Minibinder design against the Hymenobacter Suppressor of fused domain protein

Target sequence: MYDLTELQQHLQKNWQVEAQPVLWQSGPTEKLDAAFRVLEFPPGPVHAMWIYSTLGMSLNRPEDLVELHIFSDKQDATLVELLTVVASYHRNGLPLGLHHTVNFGRPWQDNSAASFGFVSLPYLDGEGLEVFEWEGKHLHNLWLIPITEEERDYKINNGWDALEEAFETRQLQYTNPYRPDCV

Starting binder: MRMYLLYRDNDEGEEDIEIMIFQYDGENWKATIAKYSKDGSLEFITLDDESEEEREEIKEFIKEVFS

Co-folded model of the target and the binder:
């Protein structure tokens, strides 16, 4: 199984800033691996924004090796909570992977209309960040994009590629919880 | 008590969803996994220590979301 210390080092190398591993202590921690953490990256030279990443969400899923990250304009402990529940779902429910949509059941941040997530390739970083290799095996670091119900419905009705085209056309403001819909 | 749910939308050809329900009892969060089938039936897959009352509240909550 993949090594969490090496994975954290891979992410820190790509983003050129050290992360602080954090844990939602009052959350449903028994539903995750004891080693699971959320990495909190402060603004750095690659991205001038906060980054929250799961670390260890796939430790019991050798066929679905992913980690998810989300960007924020501010330090926000509720993103630790969000990623913890998303990781717990991946461990205990149906596996998450590329191009899936997830109903969070609440705004991703603040009072956002974006209460869903879309799992995308990390287009801001590329394959060097995405692919973590160890012992000839691969894990994928994927981008969790907060989306509105209308965008989730658009993806379901038109496909993931149509949604991504809409993001490009409308210049998705992926860190703004009050951004306009792209569809 | 406060409840939230989270689930992944189905892939093509999938008919059942798995719903995670988070409950806060004033001290700690609990998490429950239930399978919600196309016919509207629920099957609890994992429980923490949900009481009979809490399980009925979960069923009612899911019913409201998918009604």
């Amino acid at each position: 199984m993949y090594d969490l210390t090496e994975l954290q080092q891979h992410l820190q190398k790509n983003w050129q800033v050290e992360a602080q591993p954090v844990l939602w202590q009052s959350g449903p921690t028994e539903k995750l691996d004891a080693a699971f953490r959320v990495l909190e990256f402060p603004p750095g030279p690659v991205h001038a924004m906060w980054i929250y990443s799961t670390l260890g969400m796939s430790l019991n899923r050798p066929e679905d090796l992913v980690e998810l990250h989300i960007f924020s304009d501010k330090q926000d402990a509720t993103l630790v909570e969000l990623l913890t529940v998303v990781a717990s779902y991946h461990r205990n429910g149906l596996p998450l992977g590329l191009h899936h949509t997830v109903n969070f059941g609440r705004p991703w941040q603040d009072n956002s209309a974006a209460s869903f997530g879309f799992v995308s390739l990390p287009y801001l970083d590329g394959e060097g960040l995405e692919v973590f290799e160890w012992e000839g095996k691969h894990l994928h670091n994927l981008w969790l994009i907060p989306i509105t119900e209308e965008e989730r419905d658009y993806k379901i009705n038109n496909g993931w590629d149509a949604l991504e085209e809409a993001f490009e056309t409308r210049q998705l403001q992926y860190t703004n919880p009050y951004r306009p819909d792209c569809v | 008590m406060r409840m939230y749910l989270l689930y992944r939308d189905n892939d093509e050809g999938e008919e059942d969803i798995e719903i995670m329900i988070f409950q806060y009892d004033g001290e700690n969060w609990k998490a429950t996994i239930a399978k919600y089938s196309k016919d509207g039936s629920l099957e609890f897959i994992t429980l923490d220590d949900e009481s009979e009352e809490e399980r009925e509240e979960i069923k009612e909550f899911i019913k409201e979301v998918f009604s």

All structures and binding changes here are computed predictions, not measurements.

Variant 1. The binder takes leucine in place of Met3, valine for Leu6, serine for Trp29 and tryptophan for Ala31. Leu6, in its first strand, rests on the target's Val85, Val86, Tyr89, Val102 and Phe104, and Trp29 covers the target's Gly27 and Pro28. The interface is predicted to be less stable. Val6 reaches only Val85 and Tyr89, and Ser29 leaves its patch, losses that may outweigh Trp31's new hydrogen bond to the target's Ser88.

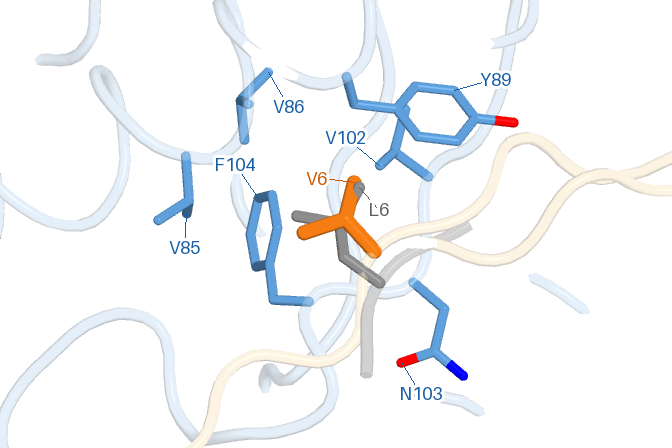
Valine in place of Leu6 near the target's Val85, Tyr89 and Phe104, with the old side chain gray, the new one orange and target residues blue. Throughout, dashed lines are the polar contacts of just the one model drawn; a bond that most other predictions lack is treated as absent in the text.

Variant 2. Glutamate replaces Tyr4, aspartate Leu5 and Thr46, and asparagine Arg8. Tyr4 touches the target's Arg106, Leu5 bonds to its Gly105 backbone, and Arg8 lies along its Tyr89, Leu94, Leu96 and His100. The computed verdict is a large loss. No reliable binding mode emerges, so contacts cannot explain the result.

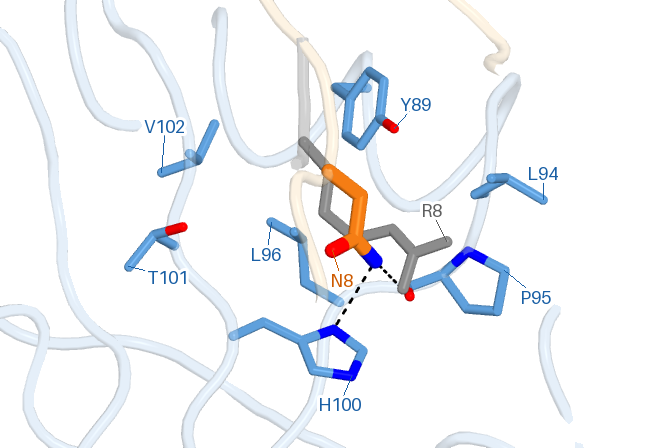
Asparagine in place of Arg8, with the target's Tyr89, Leu94, Leu96 and His100.

Variant 3. Glutamine goes in place of Arg8, methionine of Glu18, proline of Met20 and alanine of Ile33. Besides Arg8, the main contact at stake is Met20 against the target's Tyr89 and Asn92. Against the running best, this is predicted to be a far poorer binder. Its placement is uncertain, though proline, lacking a backbone NH, could disrupt the second strand.

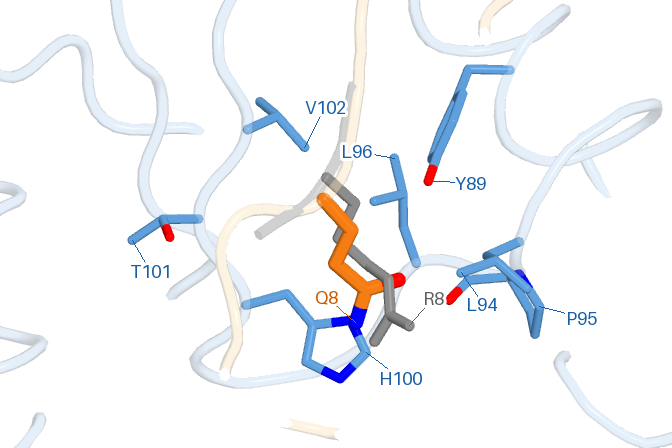
Glutamine in place of Arg8, with the target's Tyr89, Leu96 and His100.

Variant 4. Tryptophan replaces Tyr4, glutamate Asp9, proline Glu18 and methionine Ile33. Tyr4 meets only the target's Arg106, Asp9 pairs with its Thr101 and Arg152, and the other two graze the surface. The modelled interface is more stable, and all four carry forward as the running best. Trp4 spreads over the target's Thr78, Glu81, Leu82, Val85, Phe104 and Arg106, while Pro18 settles on its Tyr89, Gly93 and Leu94 and Met33 on its Asn92. Burying more nonpolar surface is a likely shared cause.

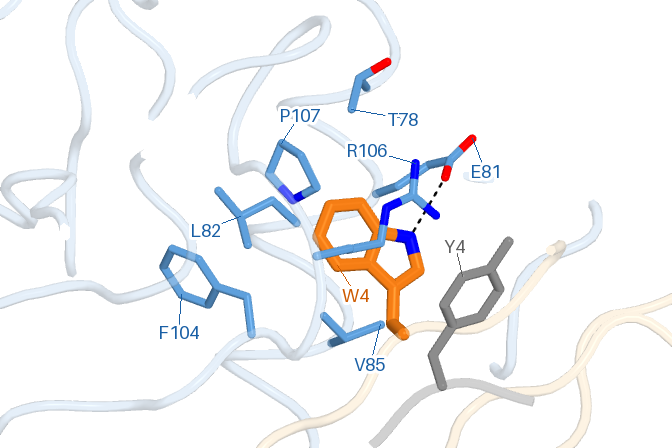
Tryptophan in place of Tyr4, with the target's Glu81, Leu82, Val85 and Phe104.

Variant 5. Glutamate replaces Leu5, isoleucine Leu6, threonine Phe22 and alanine Phe61. Leu5 runs along the target's Asn103 to Gly105, Leu6 lies on its helix at Val85, Phe22 spans its Pro28, Val85 and Ser88, and Phe61 brushes its Gly105. The prediction is a large loss. Ile6 keeps its helix contacts, but Thr22 reaches only Val85 and Glu5 makes only backbone bonds. Removing two phenylalanines may also loosen the binder's fold.

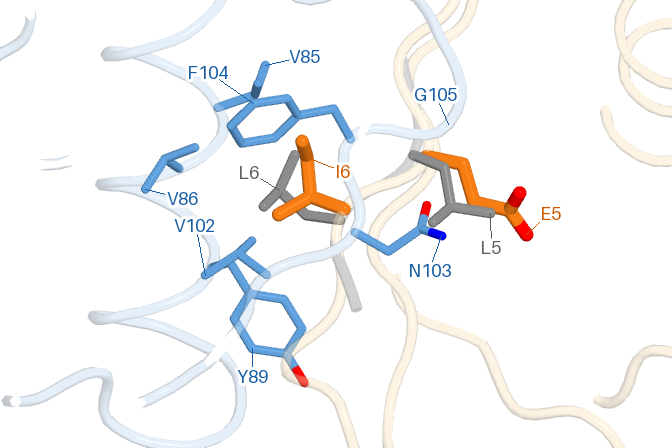
Isoleucine for Leu6 and glutamate for Leu5, with the target's Val85, Tyr89 and Phe104.

Variant 6. Methionine replaces Leu5, tyrosine Asp11, phenylalanine Met20 and isoleucine Phe22. Asp11 forms a salt bridge with the target's Lys155, while Met20 and Phe22 flank its helix from Val85 to Asn92. The expected result is a much poorer binder than the running best. The salt bridge goes, Ile22 touches only Val85, and Phe20 lies over the target's Ser88. A ring there may cover polar groups without satisfying them.

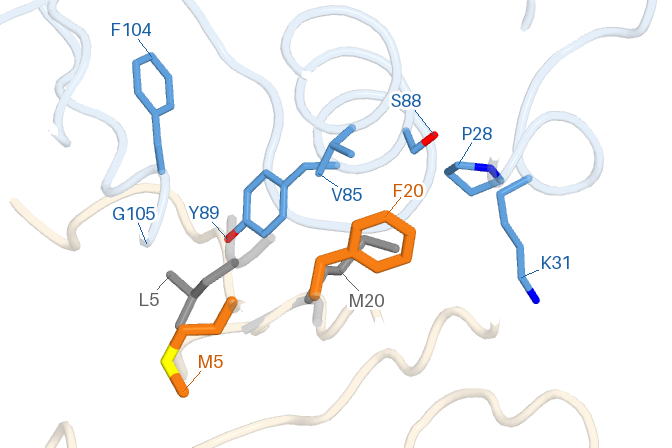
Phenylalanine for Met20 and methionine for Leu5, with the target's Ser88, Tyr89 and Gly105.

Variant 7. Valine replaces Leu5, threonine Tyr7, serine Met33 and tyrosine Leu47. Leu5 and Tyr7 both lean on the target's Asn103, Met33 meets its Asn92, and Leu47 has no lasting contact. The interface is plausibly less stable in the prediction. Thr7 preserves backbone pairing with Asn103 but not the packing, and Ser33 falls away from the target. The shorter side chains probably leave too little surface buried.

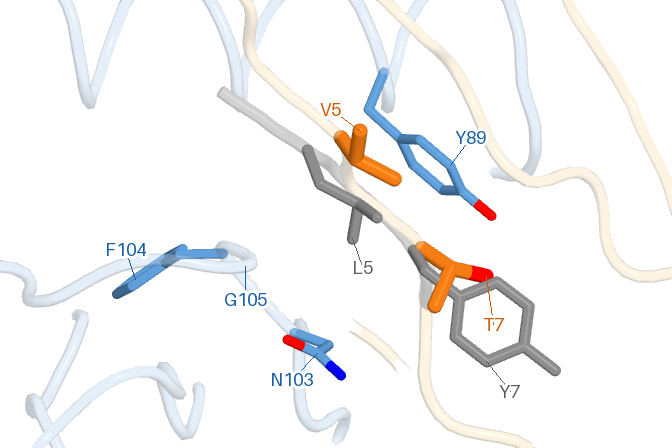
Threonine for Tyr7 and valine for Leu5, with the target's Asn103, Phe104 and Gly105.

Variant 8. Asparagine replaces Leu5 and Pro18, isoleucine Arg8, and leucine Met33. Arg8 and Pro18 both contact the target's Tyr89, and Arg8 also bonds to its Pro95 backbone. The modelled verdict is a large loss. Ile8 touches the same nonpolar neighbours but loses the hydrogen bonds, and Asn18 holds only the target's Leu94. This suggests that packing alone is insufficient around Tyr89.

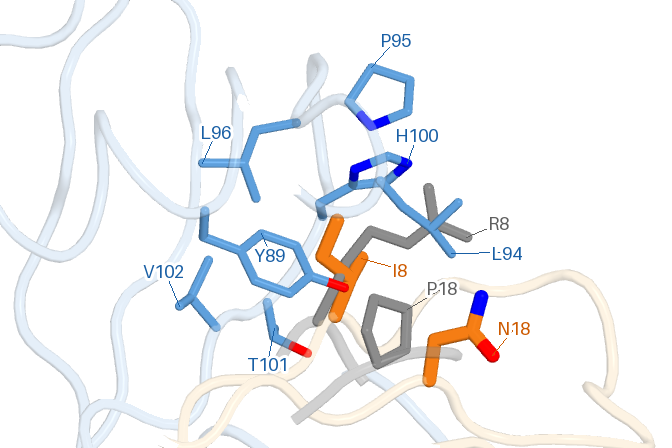
Isoleucine for Arg8 and asparagine for Pro18, with the target's Tyr89, Leu94 and Pro95.

Variant 9. Asparagine replaces Arg8, alanine Glu9 and aspartate Phe61. Arg8 reaches the target's Pro95, Glu9 forms a salt bridge with its Arg152, and Phe61 makes only a glancing contact. This is predicted to bind far less well than the running best. Asn8 bonds to the target's His100 but misses Leu94 and Pro95, and Ala9 cannot pair charges. Those losses, or a new charge in the binder's helix, could be responsible.

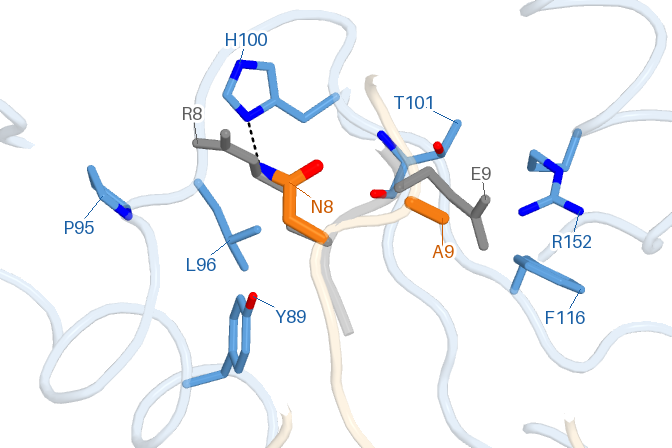
Asparagine for Arg8 and alanine for Glu9, with the target's Tyr89, His100 and Arg152.

Variant 10. Glycine replaces Leu5, alanine Asp11, lysine Met20 and isoleucine Phe22. The old residues touch the target's strand at Asn103, its Lys155, and its helix from Val85 to Asn92. The computed interface is about as stable as before, and the running best stays. Gly5 and Ala11 give up contacts, while Lys20 bonds to the target's Ser88 and joins Ile22 on its Leu32 and Val85. Gains may offset losses, and Leu5 and Phe22 appear replaceable in some settings.

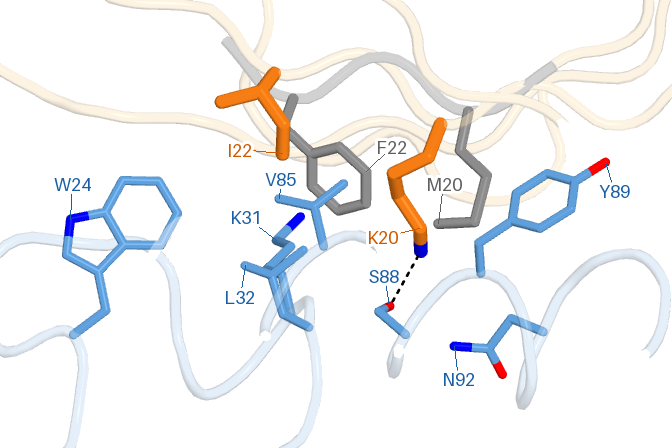
Lysine for Met20 and isoleucine for Phe22, with the target's Leu32, Val85 and Ser88.

Variant 11. Threonine replaces Leu6, isoleucine Pro18, glutamine Met20 and phenylalanine Ala31. The first three all rest on the target's Tyr89, and Ala31 touches its Lys31. The predicted verdict is a gain, and all four enter the running best. Gln20 bonds to the target's Ser88 and the backbone of its Val85 and Tyr89, and Phe31 covers its Lys31 and Asn92. Thr6 and Ile18 pack less widely than their predecessors. An amide, able to donate and accept hydrogen bonds, may suit this helix, though no substitution is tested alone.

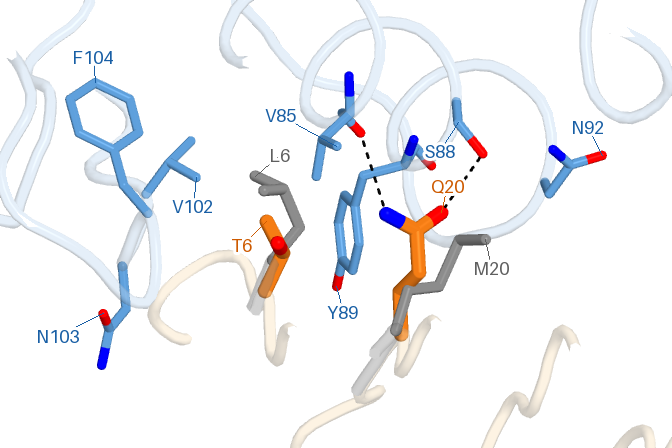
Threonine for Leu6 and glutamine for Met20, with the target's Val85, Ser88 and Tyr89.

Variant 12. Isoleucine replaces Leu5, aspartate Thr6, glutamate Arg8 and lysine Gln20. Leu5 now only skims the target, Thr6 sits on its Val85, and Arg8 and Gln20 both bond to its Tyr89. Against the running best, the prediction is a far poorer binder. No dependable pose is found, but burying two carboxylates beside nonpolar residues would be costly.

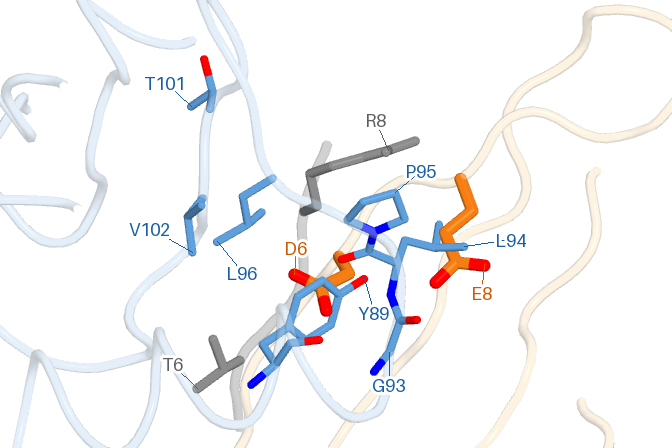
Glutamate for Arg8 and aspartate for Thr6, laid onto the earlier design's pose near the target's Tyr89, Leu94 and Val102.

Variant 13. Serine replaces Arg8, histidine Asp11, valine Phe22 and proline Phe31. Arg8 and Asp11 both meet the target's His100, and both phenylalanines lie on its Lys31. The modelled interface is much less stable. Ser8 retains only the target's Tyr89, Val22 only its Pro28, and His11 loses the bond to His100. Thinner contact at both sites is a plausible cause, and proline may also strain the third strand.

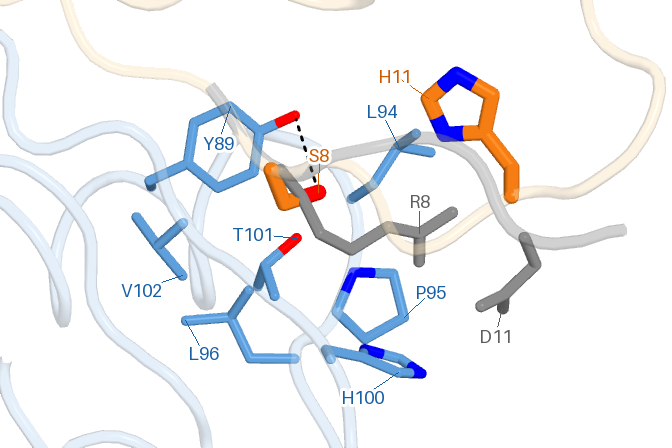
Serine for Arg8 and histidine for Asp11, with the target's Tyr89, Leu94 and His100.

Variant 14. Leucine replaces Met3, aspartate Glu9 and valine Ile62. Only Glu9 contacts the target steadily, at Thr101 and Arg152. The computed verdict is a gain, and all three join the running best. Asp9, the starting residue, keeps the salt bridge and adds a hydrogen bond to Thr101. The binder's Thr6 gains a bond to the target's Phe104 backbone, and its Tyr7 one to Arg152. The shorter acid may seat the strand better, although the other two substitutions could act through the fold.

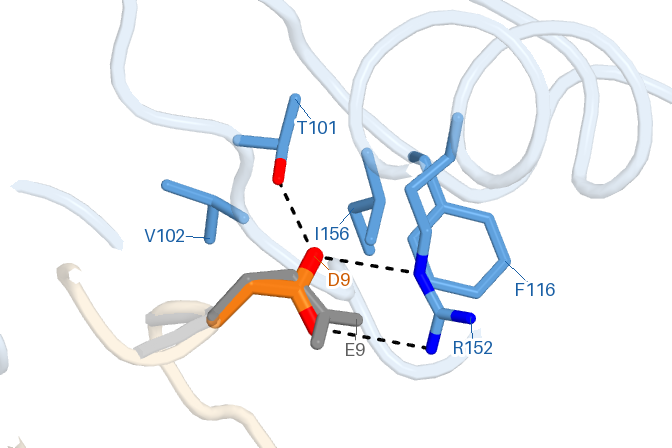
Aspartate in place of Glu9, with the target's Thr101 and Arg152.

Variant 15. Valine replaces Thr6, isoleucine Arg8, phenylalanine Ile18 and aspartate Phe31. Thr6 and Arg8 bond to the target's backbone at Phe104 and Pro95, Ile18 touches its Leu94, and Phe31 covers its Lys31 and Asn92. The expected result is a far poorer binder than the running best. Phe18 keeps the old contacts and Asp31 forms a salt bridge with Lys31, but Val6 and Ile8 lose their hydrogen bonds, which probably matters more.

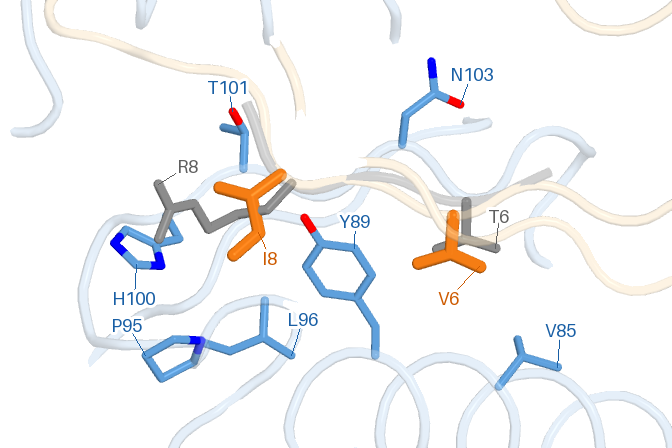
Isoleucine for Arg8 and valine for Thr6, with the target's Val85, Tyr89 and Pro95.

The best design overall is variant 14, predicted to bind far better than the start, with a confidently modelled interface.

Final binder: MRLWLTYRDNDEGEEDIIIQIFQYDGENWKFTMAKYSKDGSLEFITLDDESEEEREEIKEFVKEVFS

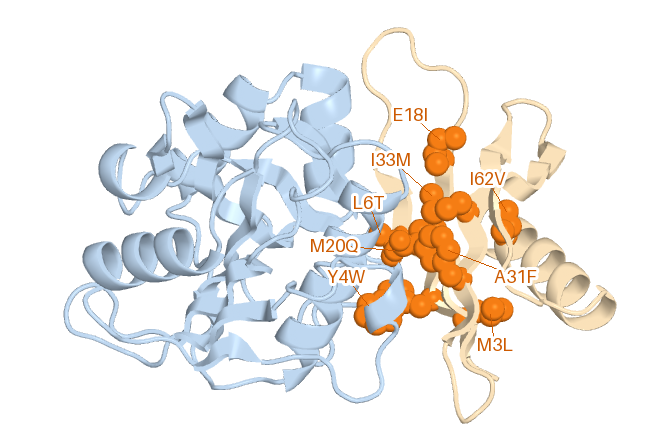
The final complex, with the target pale blue, the binder pale orange and side chains that differ from the start as orange spheres.

The predictions favor a binder strand that pairs with the target's Thr101 and Asn103, with tyrosine at binder position 7 and aspartate at 9 engaging the target's Arg152. They most consistently favor arginine at 8, whose long chain lies on the target's Tyr89, Leu94, Leu96 and His100 while bonding to its Pro95 backbone. Every variant replacing it fares far worse, though always alongside other substitutions.

Around the target's helix, they favor tryptophan at binder position 4 over Leu82 and Val85, threonine at 6 bonding to the Phe104 backbone, a nonpolar residue at 18 on Leu94, and glutamine at 20 bonding to Ser88. Aromatic rings at 22, 29 and 31 cover the target's Trp24 to Lys31 region, and methionine at 33 meets its Asn92. The predictions disfavor acids at binder positions 4 to 6 and 8, proline at 20 or 31, and shrinking several contact residues without adding contacts elsewhere.